A nanobody against a DUF306 domain-containing protein

How does a binder cover a β-sheet that mixes oily side chains with charged ones? The nonpolar groups need a close fit, while any charge that loses its water needs a new partner. This was the problem facing a nanobody directed at a DUF306 domain-containing protein from Alphaproteobacteria. All structures and outcomes here were computed, and remain plausible but untested predictions.

Target sequence: MQATRGSIQFLGRLSGAGELACDGEPMGHATFEIDGFRARTGEVVGSGEIRMTPAELDRAFGRTNLTLTTDEGRVLAVRFSGKRHNASENAAHADITGDLPAAKHWRR

Starting nanobody: QVQLVESGGGLVQVGGSLRLSCVVSGSVYDDYFIGWYRQAPGKRREMVADINDDGDKNYAGSVKGRFTISRDNAKKTSYLQMNNVKPEDTGVYYCRLFDESFYWGQGTQVTVSS

The two are predicted to dock like this:
Amino acid sequence: MQATRGSIQFLGRLSGAGELACDGEPMGHATFEIDGFRARTGEVVGSGEIRMTPAELDRAFGRTNLTLTTDEGRVLAVRFSGKRHNASENAAHADITGDLPAAKHWRR
Amino acid sequence: QVQLVESGGGLVQVGGSLRLSCVVSGSVYDDYFIGWYRQAPGKRREMVADINDDGDKNYAGSVKGRFTISRDNAKKTSYLQMNNVKPEDTGVYYCRLFDESFYWGQGTQVTVSS
Repeated sequence: MQATRGSIQFLGRLSGAGELACDGEPMGHATFEIDGFRARTGEVVGSGEIRMTPAELDRAFGRTNLTLTTDEGRVLAVRFSGKRHNASENAAHADITGDLPAAKHWRR
Repeated sequence: QVQLVESGGGLVQVGGSLRLSCVVSGSVYDDYFIGWYRQAPGKRREMVADINDDGDKNYAGSVKGRFTISRDNAKKTSYLQMNNVKPEDTGVYYCRLFDESFYWGQGTQVTVSS
């Protein structure tokens, strides 16, 4: 019985570091931990935590067109999930899309 | 608008039990994915357990055998049964839902006293 076809699947976690920018404007150095999911459409999406200095987060928070270029060269689209931030002064939660690993390449 | 509300937190003695609830309100697809995360002071928010619409479950190694996740689709509610709690289980517990968008609850505090 294949119960997962068409279901949302947790794929694993991606962690690392990179540089956050908004329309080419540098926002600062970031570290991240991203949970990957395969949506019902087959698309890979992420939800995770971005860590930066509090000042850098204040400048970046709420901005559109944020990109995170990882040290490995992946370009990820970042959207902070604002009102769910729980006052961690050097971290914020974000929805992640873009150049995420294909579903079969995630580490659980 | 989708909202997730956690409840059931509180003070519990080491070795005791608590049951947390996450009630989902608003318009979500029935085949949503839901999970529980926790954050201790000074630590990263970490996965505890999750469950999809087919009933597939995952647990963090630190809670496997002690915690059980479940869902009641008719009530749009997820439960986290916490048994044999330990001091390291102290933290704020959040539910997270994914159906085409990600949603977080506001959290409920669990404090394990010795």

Numbering ran sequentially along each chain, without an antibody scheme. Mutations were made only in the nanobody, always on the best version so far, the working design.

The first mutant combined Tyr29→Arg in CDR1 with Phe102→Tyr in CDR3. Tyr29 had rested against target Arg40, and Phe102 against target Phe37, Val45, Gly46 and Ser47. Against the starting design, it lost heavily on predicted affinity. No reliable pose emerged, perhaps because arginine faced another positive charge, or because the added hydroxyl did not fit.

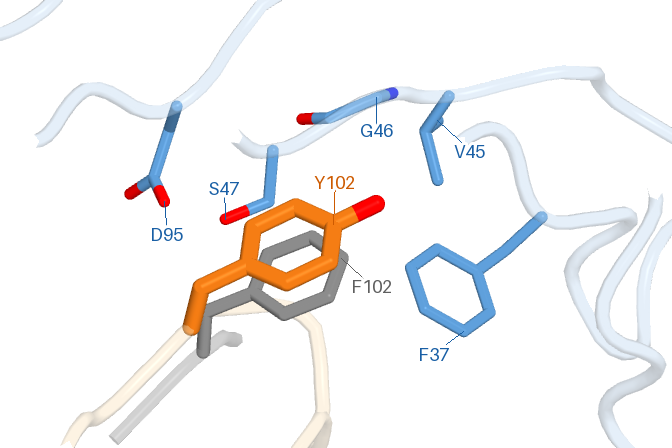
Phe102→Tyr near target Phe37, Val45 and Ser47, with the old side chain gray, the new one orange and target residues blue. Throughout, dashed lines are the polar contacts of just the one model drawn; the text follows the consensus of the predictions, so the two can differ.

Consider Tyr29→Ser with Phe33→Ile, where the CDR1 phenylalanine had covered target Ile8, Phe10 and Phe37. Predicted affinity fell sharply, and the binder could not be placed with confidence. Both mutations removed rings, and isoleucine may have been too small to span that nonpolar patch.

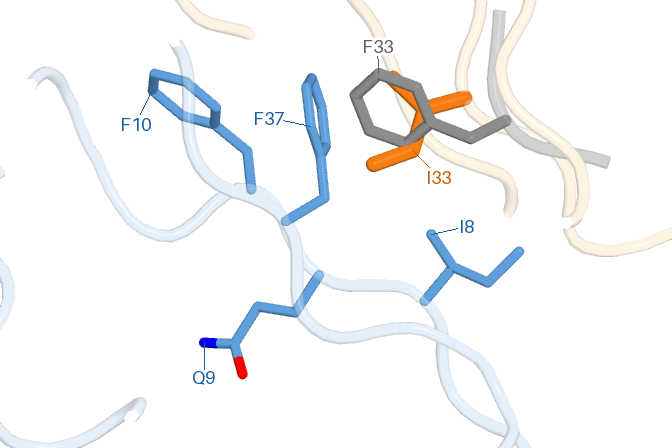
Phe33→Ile near target Ile8, Phe10 and Phe37.

In CDR2, Asn52 only grazed target Ser7, Ile8 and Gln9, and Lys57 had no lasting contact. Swapping in Asn52→Ile and Lys57→Leu left a weaker predicted binder. Its pose was uncertain, which such sparse contacts did little to explain.

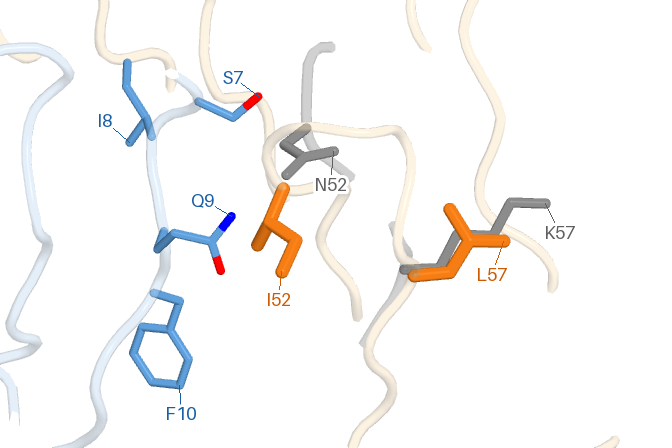
Asn52→Ile and Lys57→Leu, laid onto the earlier pose, near target Ser7, Ile8 and Gln9.

Next came Asp56→Ala and Glu100→Thr. Asp56 in CDR2 had brushed target Gln9, while Glu100 in CDR3 formed a salt bridge with target Arg40. The pair was predicted to weaken binding. Alanine made no consistent contact and threonine hardly reached the arginine, so the lost charge pair was a plausible cause.

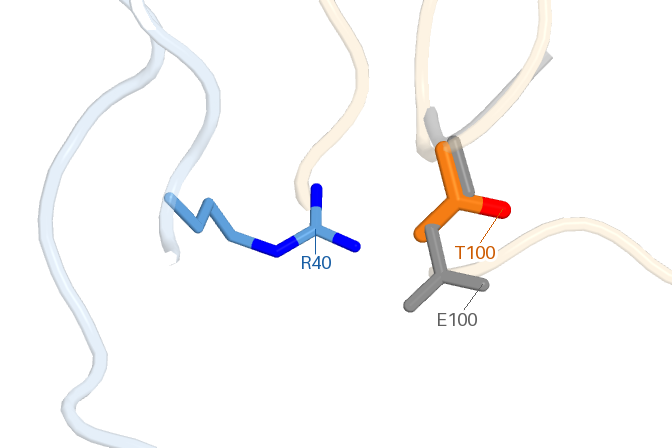
Glu100→Thr beside target Arg40.

Asn58→Tyr in CDR2 and Asp99→Ser in CDR3 replaced a hydrogen-bond partner of target Arg108 and a residue whose backbone bonded to target Arg40. This mutant roughly tied with the working design on predicted affinity and was set aside. Tyr58 lay against target Arg108, while Ser99 only skimmed target Ile8 and Arg40. Salt bridges formed and broke elsewhere, so gains and losses may have cancelled.

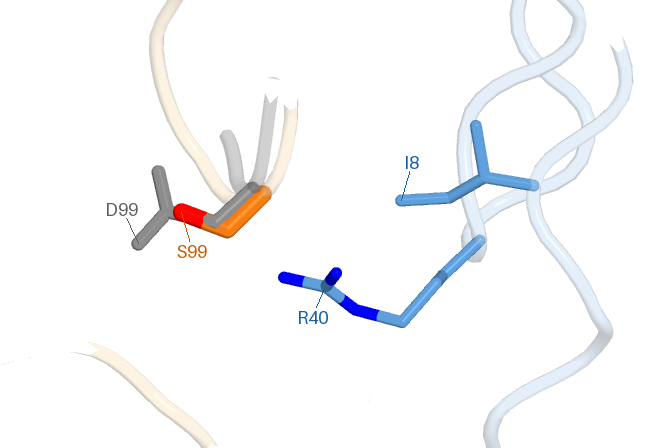
Asp99→Ser near target Ile8 and Arg40.

Take Asp50→Ile with Asp99→Tyr. Asp50 in CDR2 had lightly touched target Phe10, and Asp99 still held its backbone bond to target Arg40. Modelled affinity dropped steeply, with no dependable pose. Exchanging two small acids for bulkier groups may have crowded the interface or reshaped the loops.

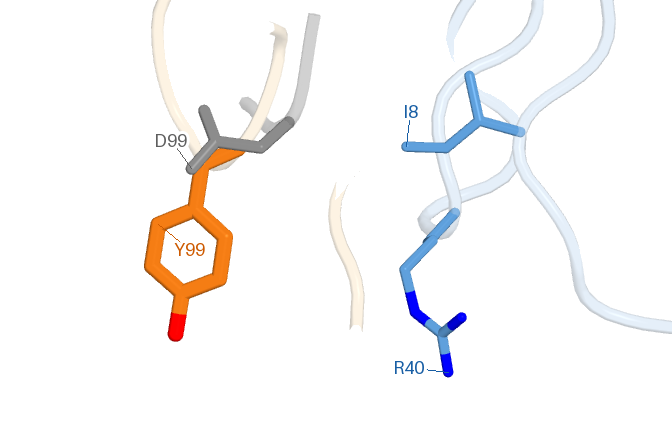
Asp99→Tyr near target Ile8 and Arg40.

Another mutant paired Asn58→Tyr, at the contact with target Arg108, with Phe98→Tyr, whose CDR3 ring sat on target Ile8, Phe37, Ala39 and Val45. The swap gave a stronger predicted binder, which became the working design. Tyr98 kept those partners, Tyr58 lay against target Phe10 and Arg108, and the nanobody's Met47 reached target Phe10 and Phe37. Broader nonpolar coverage probably helped, although neither mutation was tested alone.

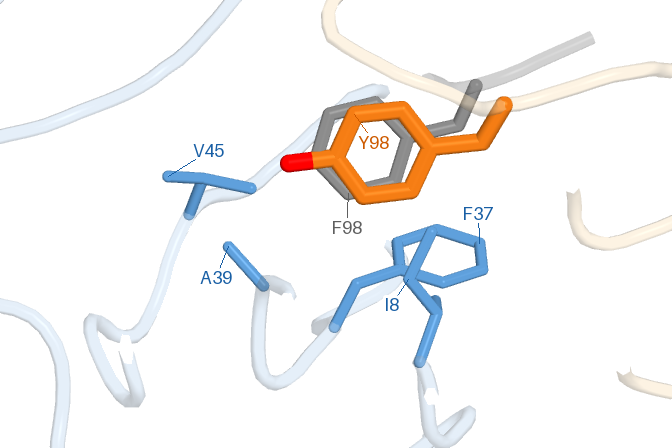
Phe98→Tyr among target Ile8, Phe37, Ala39 and Val45.

In this design, Asp50 formed a salt bridge with target Arg108, and Phe102 covered target Phe37, Val45 and Ser47. Asp50→Trp with Phe102→Trp was predicted to weaken binding. Both indoles reached target Phe37, but the nanobody's Arg96 switched its salt bridge from target Asp35 to Asp95. The extra bulk seemed to disturb the charge pairing.

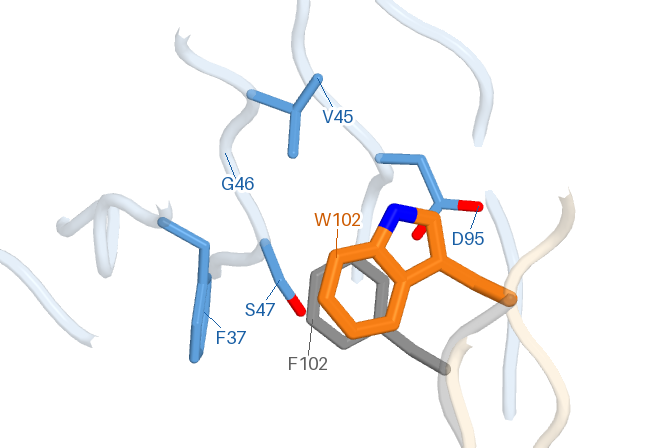
Phe102→Trp near target Phe37, Val45 and Asp95.

Tyr58→Val removed the ring lying on target Phe10 and Arg108, while Phe102→Tyr altered the one over target Phe37 and Val45. Against the working design, this mutant lost badly on computed affinity. It found no convincing pose, possibly because of valine's short reach, the new hydroxyl, or both.

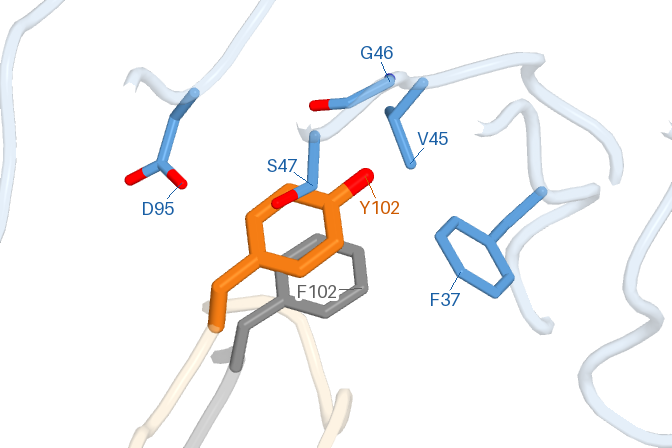
Phe102→Tyr beside target Phe37, Val45 and Ser47.

Now consider Tyr58→Asp with Phe102→Tyr, at those same contacts. Predicted affinity was greatly lowered, and the pose was again unresolved. Three mutants with Tyr102 had now behaved alike, suggesting, without isolating it, that the hydroxyl was costly to accommodate.

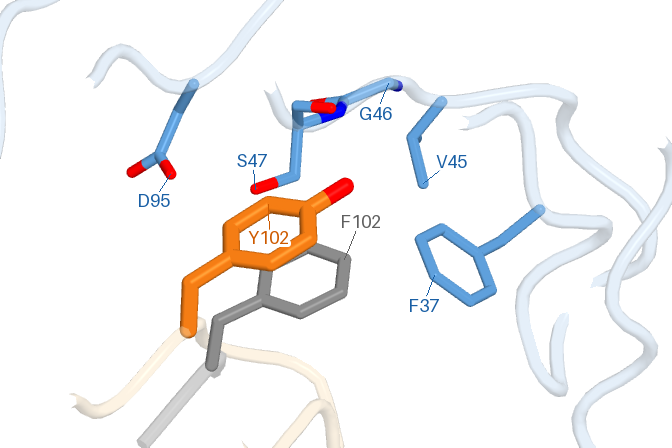
Phe102→Tyr with target Phe37, Val45, Gly46 and Ser47.

Asp31 in CDR1 made a salt bridge with target Arg40, and Tyr98 occupied the patch around target Ile8 and Val45. Introducing Asp31→Glu and Tyr98→Leu left a much weaker predicted binder, without a trustworthy pose. Charge and nonpolar character were preserved, so shape probably mattered: the acid was longer, and leucine lacked a flat face.

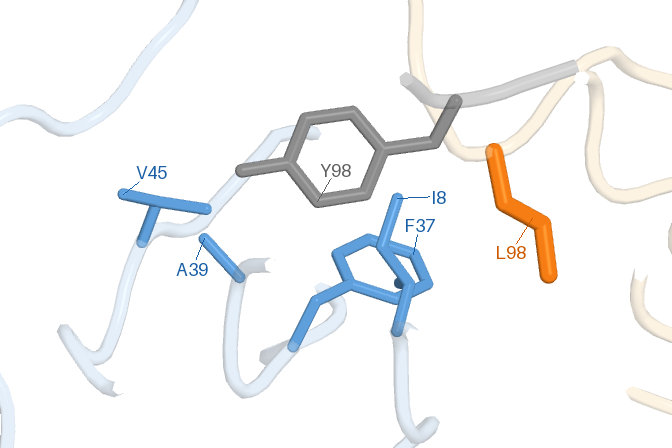
Tyr98→Leu among target Ile8, Phe37, Ala39 and Val45.

Lys57→Ile changed a residue with no regular target partner, and Asp99→Ser changed the one bonded through its backbone to target Arg40. Together they were predicted to strengthen binding, and both were carried forward. Ile57 made no stable contact and Ser99 merely brushed target Ile8. However, the nanobody's Asp53 settled against target Ser7 and Ile8 and hydrogen-bonded to the latter's backbone, so the benefit may have been indirect.

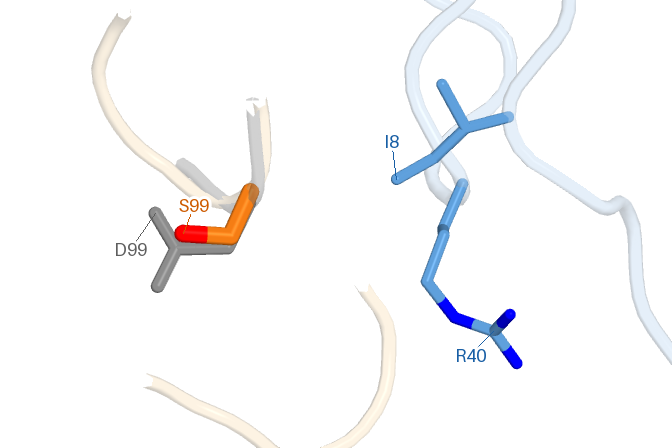
Asp99→Ser beside target Ile8 and Arg40.

Then came Tyr32→Asn in CDR1 and Arg96→Lys in CDR3. Tyr32 had grazed target Ile8, while Arg96 paired with target Asp35, leaned on target Phe37 and hydrogen-bonded to target Ser47. The mutant lost by a wide margin on predicted affinity. Asn32 still grazed target Ile8, and lysine kept both polar links but lost the ring contact. The nanobody's Asp53 also lost its new contacts. Arginine's flat guanidinium may have supplied packing that charge alone could not.

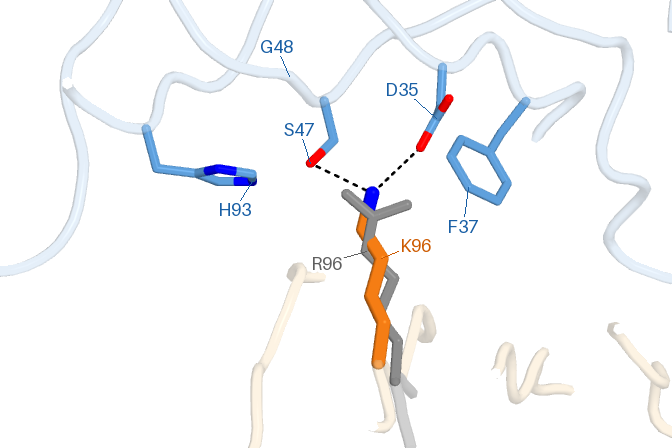
Arg96→Lys near target Asp35, Phe37 and Ser47.

Consider Arg96→Tyr with Phe102→Leu, replacing two residues that shared target Phe37 and Ser47. Expected affinity fell a long way, and no credible pose remained. Tyrosine could not balance the charge of target Asp35, and leucine offered less surface; either could have been responsible.

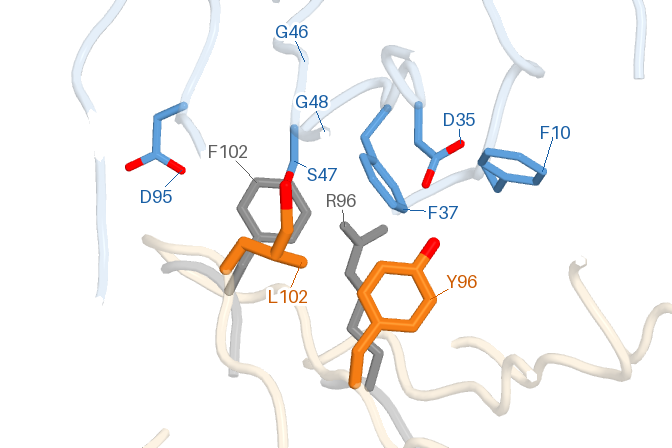
Arg96→Tyr and Phe102→Leu near target Asp35, Phe37 and Ser47.

By now Tyr29 had no persistent contact, and Tyr58 rested only on target Arg108. Swapping in Tyr29→Ser and Tyr58→Arg produced a stronger predicted binder, the new working design. Ser29 stayed clear of the target, while Arg58 lay against target Phe10, possibly in a cation–π interaction. The nanobody's framework Arg45 also regained a hydrogen bond to target His93, though other contacts were lost. Serine's acceptance here cast more suspicion on Phe33→Ile in the earlier pairing.

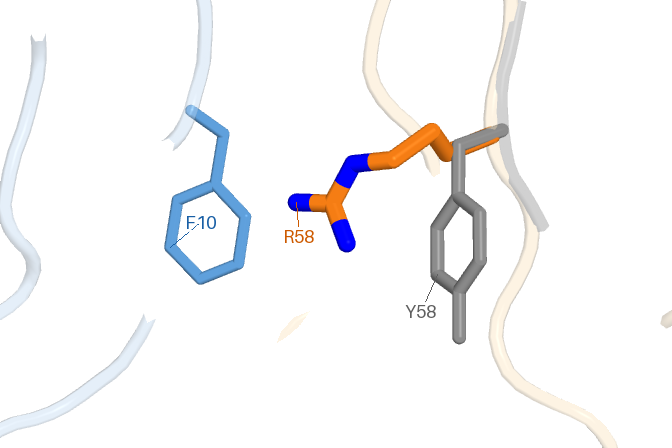
Tyr58→Arg beside target Phe10, with the old binder laid onto the new pose.

Arg58→Ser shortened that partner of target Phe10, and Tyr98→Asp replaced the ring on target Ile8, Ala39 and Val45. The combination was predicted to weaken binding severely. No firm pose was found, plausibly because a carboxylate would shed water without compensation on this oily patch, while serine had little reach.

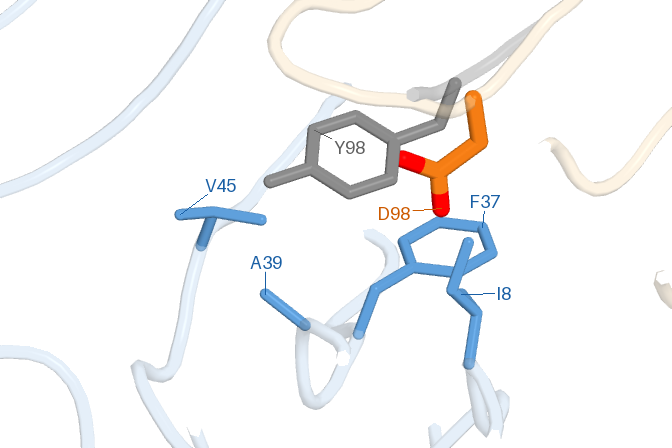
Tyr98→Asp, laid onto the earlier pose, among target Ile8, Phe37, Ala39 and Val45.

Tyr32→Met was combined with Phe102→Trp. Tyr32 barely met target Ile8, whereas Phe102 spanned target Phe37, Val45, Gly46, Ser47 and Asp95. Against the working design, the mutant lost substantially on predicted affinity. Met32 made no sustained contact, and tryptophan kept all those partners except Gly46. As in the other Trp102 mutant, the nanobody's Arg96 lost its salt bridge to target Asp35, suggesting that the larger ring displaced it.

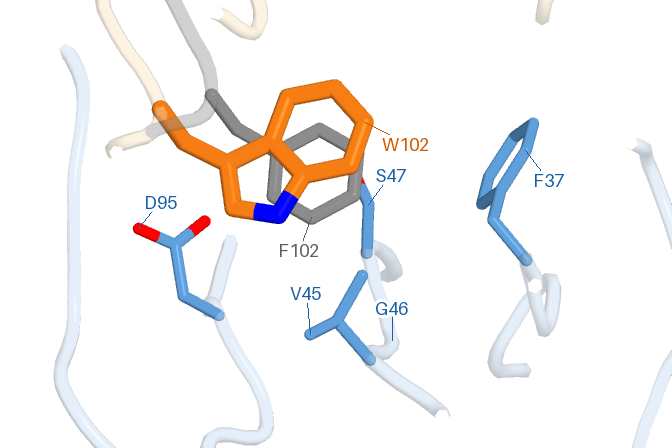
Phe102→Trp near target Phe37, Val45, Ser47 and Asp95.

The best design overall therefore carried Tyr29→Ser, Lys57→Ile, Asn58→Arg, Phe98→Tyr and Asp99→Ser. It was predicted to bind far better than the starting nanobody, with moderate confidence in the modelled interface.

Final nanobody: QVQLVESGGGLVQVGGSLRLSCVVSGSVSDDYFIGWYRQAPGKRREMVADINDDGDIRYAGSVKGRFTISRDNAKKTSYLQMNNVKPEDTGVYYCRLYSESFYWGQGTQVTVSS

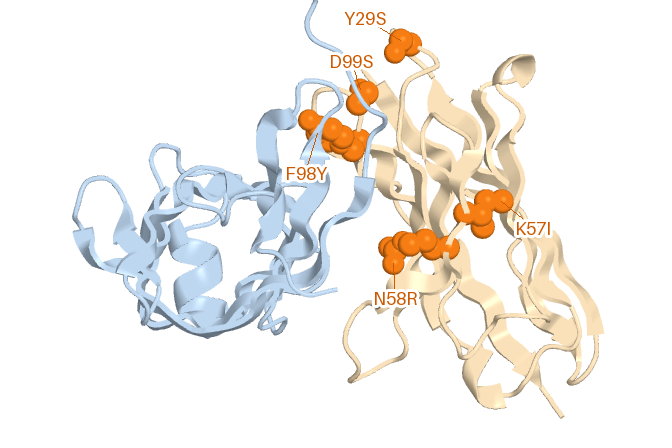
The whole final complex, with the target pale blue, the binder pale orange and side chains that differ from the start as orange spheres.

What did this target want? With mutations always paired, the lessons remained inferences. The predictions favored three binder rings over the nonpolar patch formed by target Ile8, Phe10, Phe37, Ala39 and Val45: phenylalanine at 33 and 102, and tyrosine or phenylalanine at 98. They favored binder Arg96 for meeting target Asp35, Phe37 and Ser47 at once, and a long or aromatic side chain at binder position 58, such as arginine against target Phe10.

Around that core, the favored design placed Asp31 and Asp53 against target Arg40, and framework Arg44 and Arg45 against target Glu33 and His93, respectively. Binder positions 29 and 99 accepted serine. The predictions argued against giving up the core rings, adding a hydroxyl or bulk at 102, replacing Arg96 even with lysine, and stripping acids from around target Arg40 without regard to their salt bridges.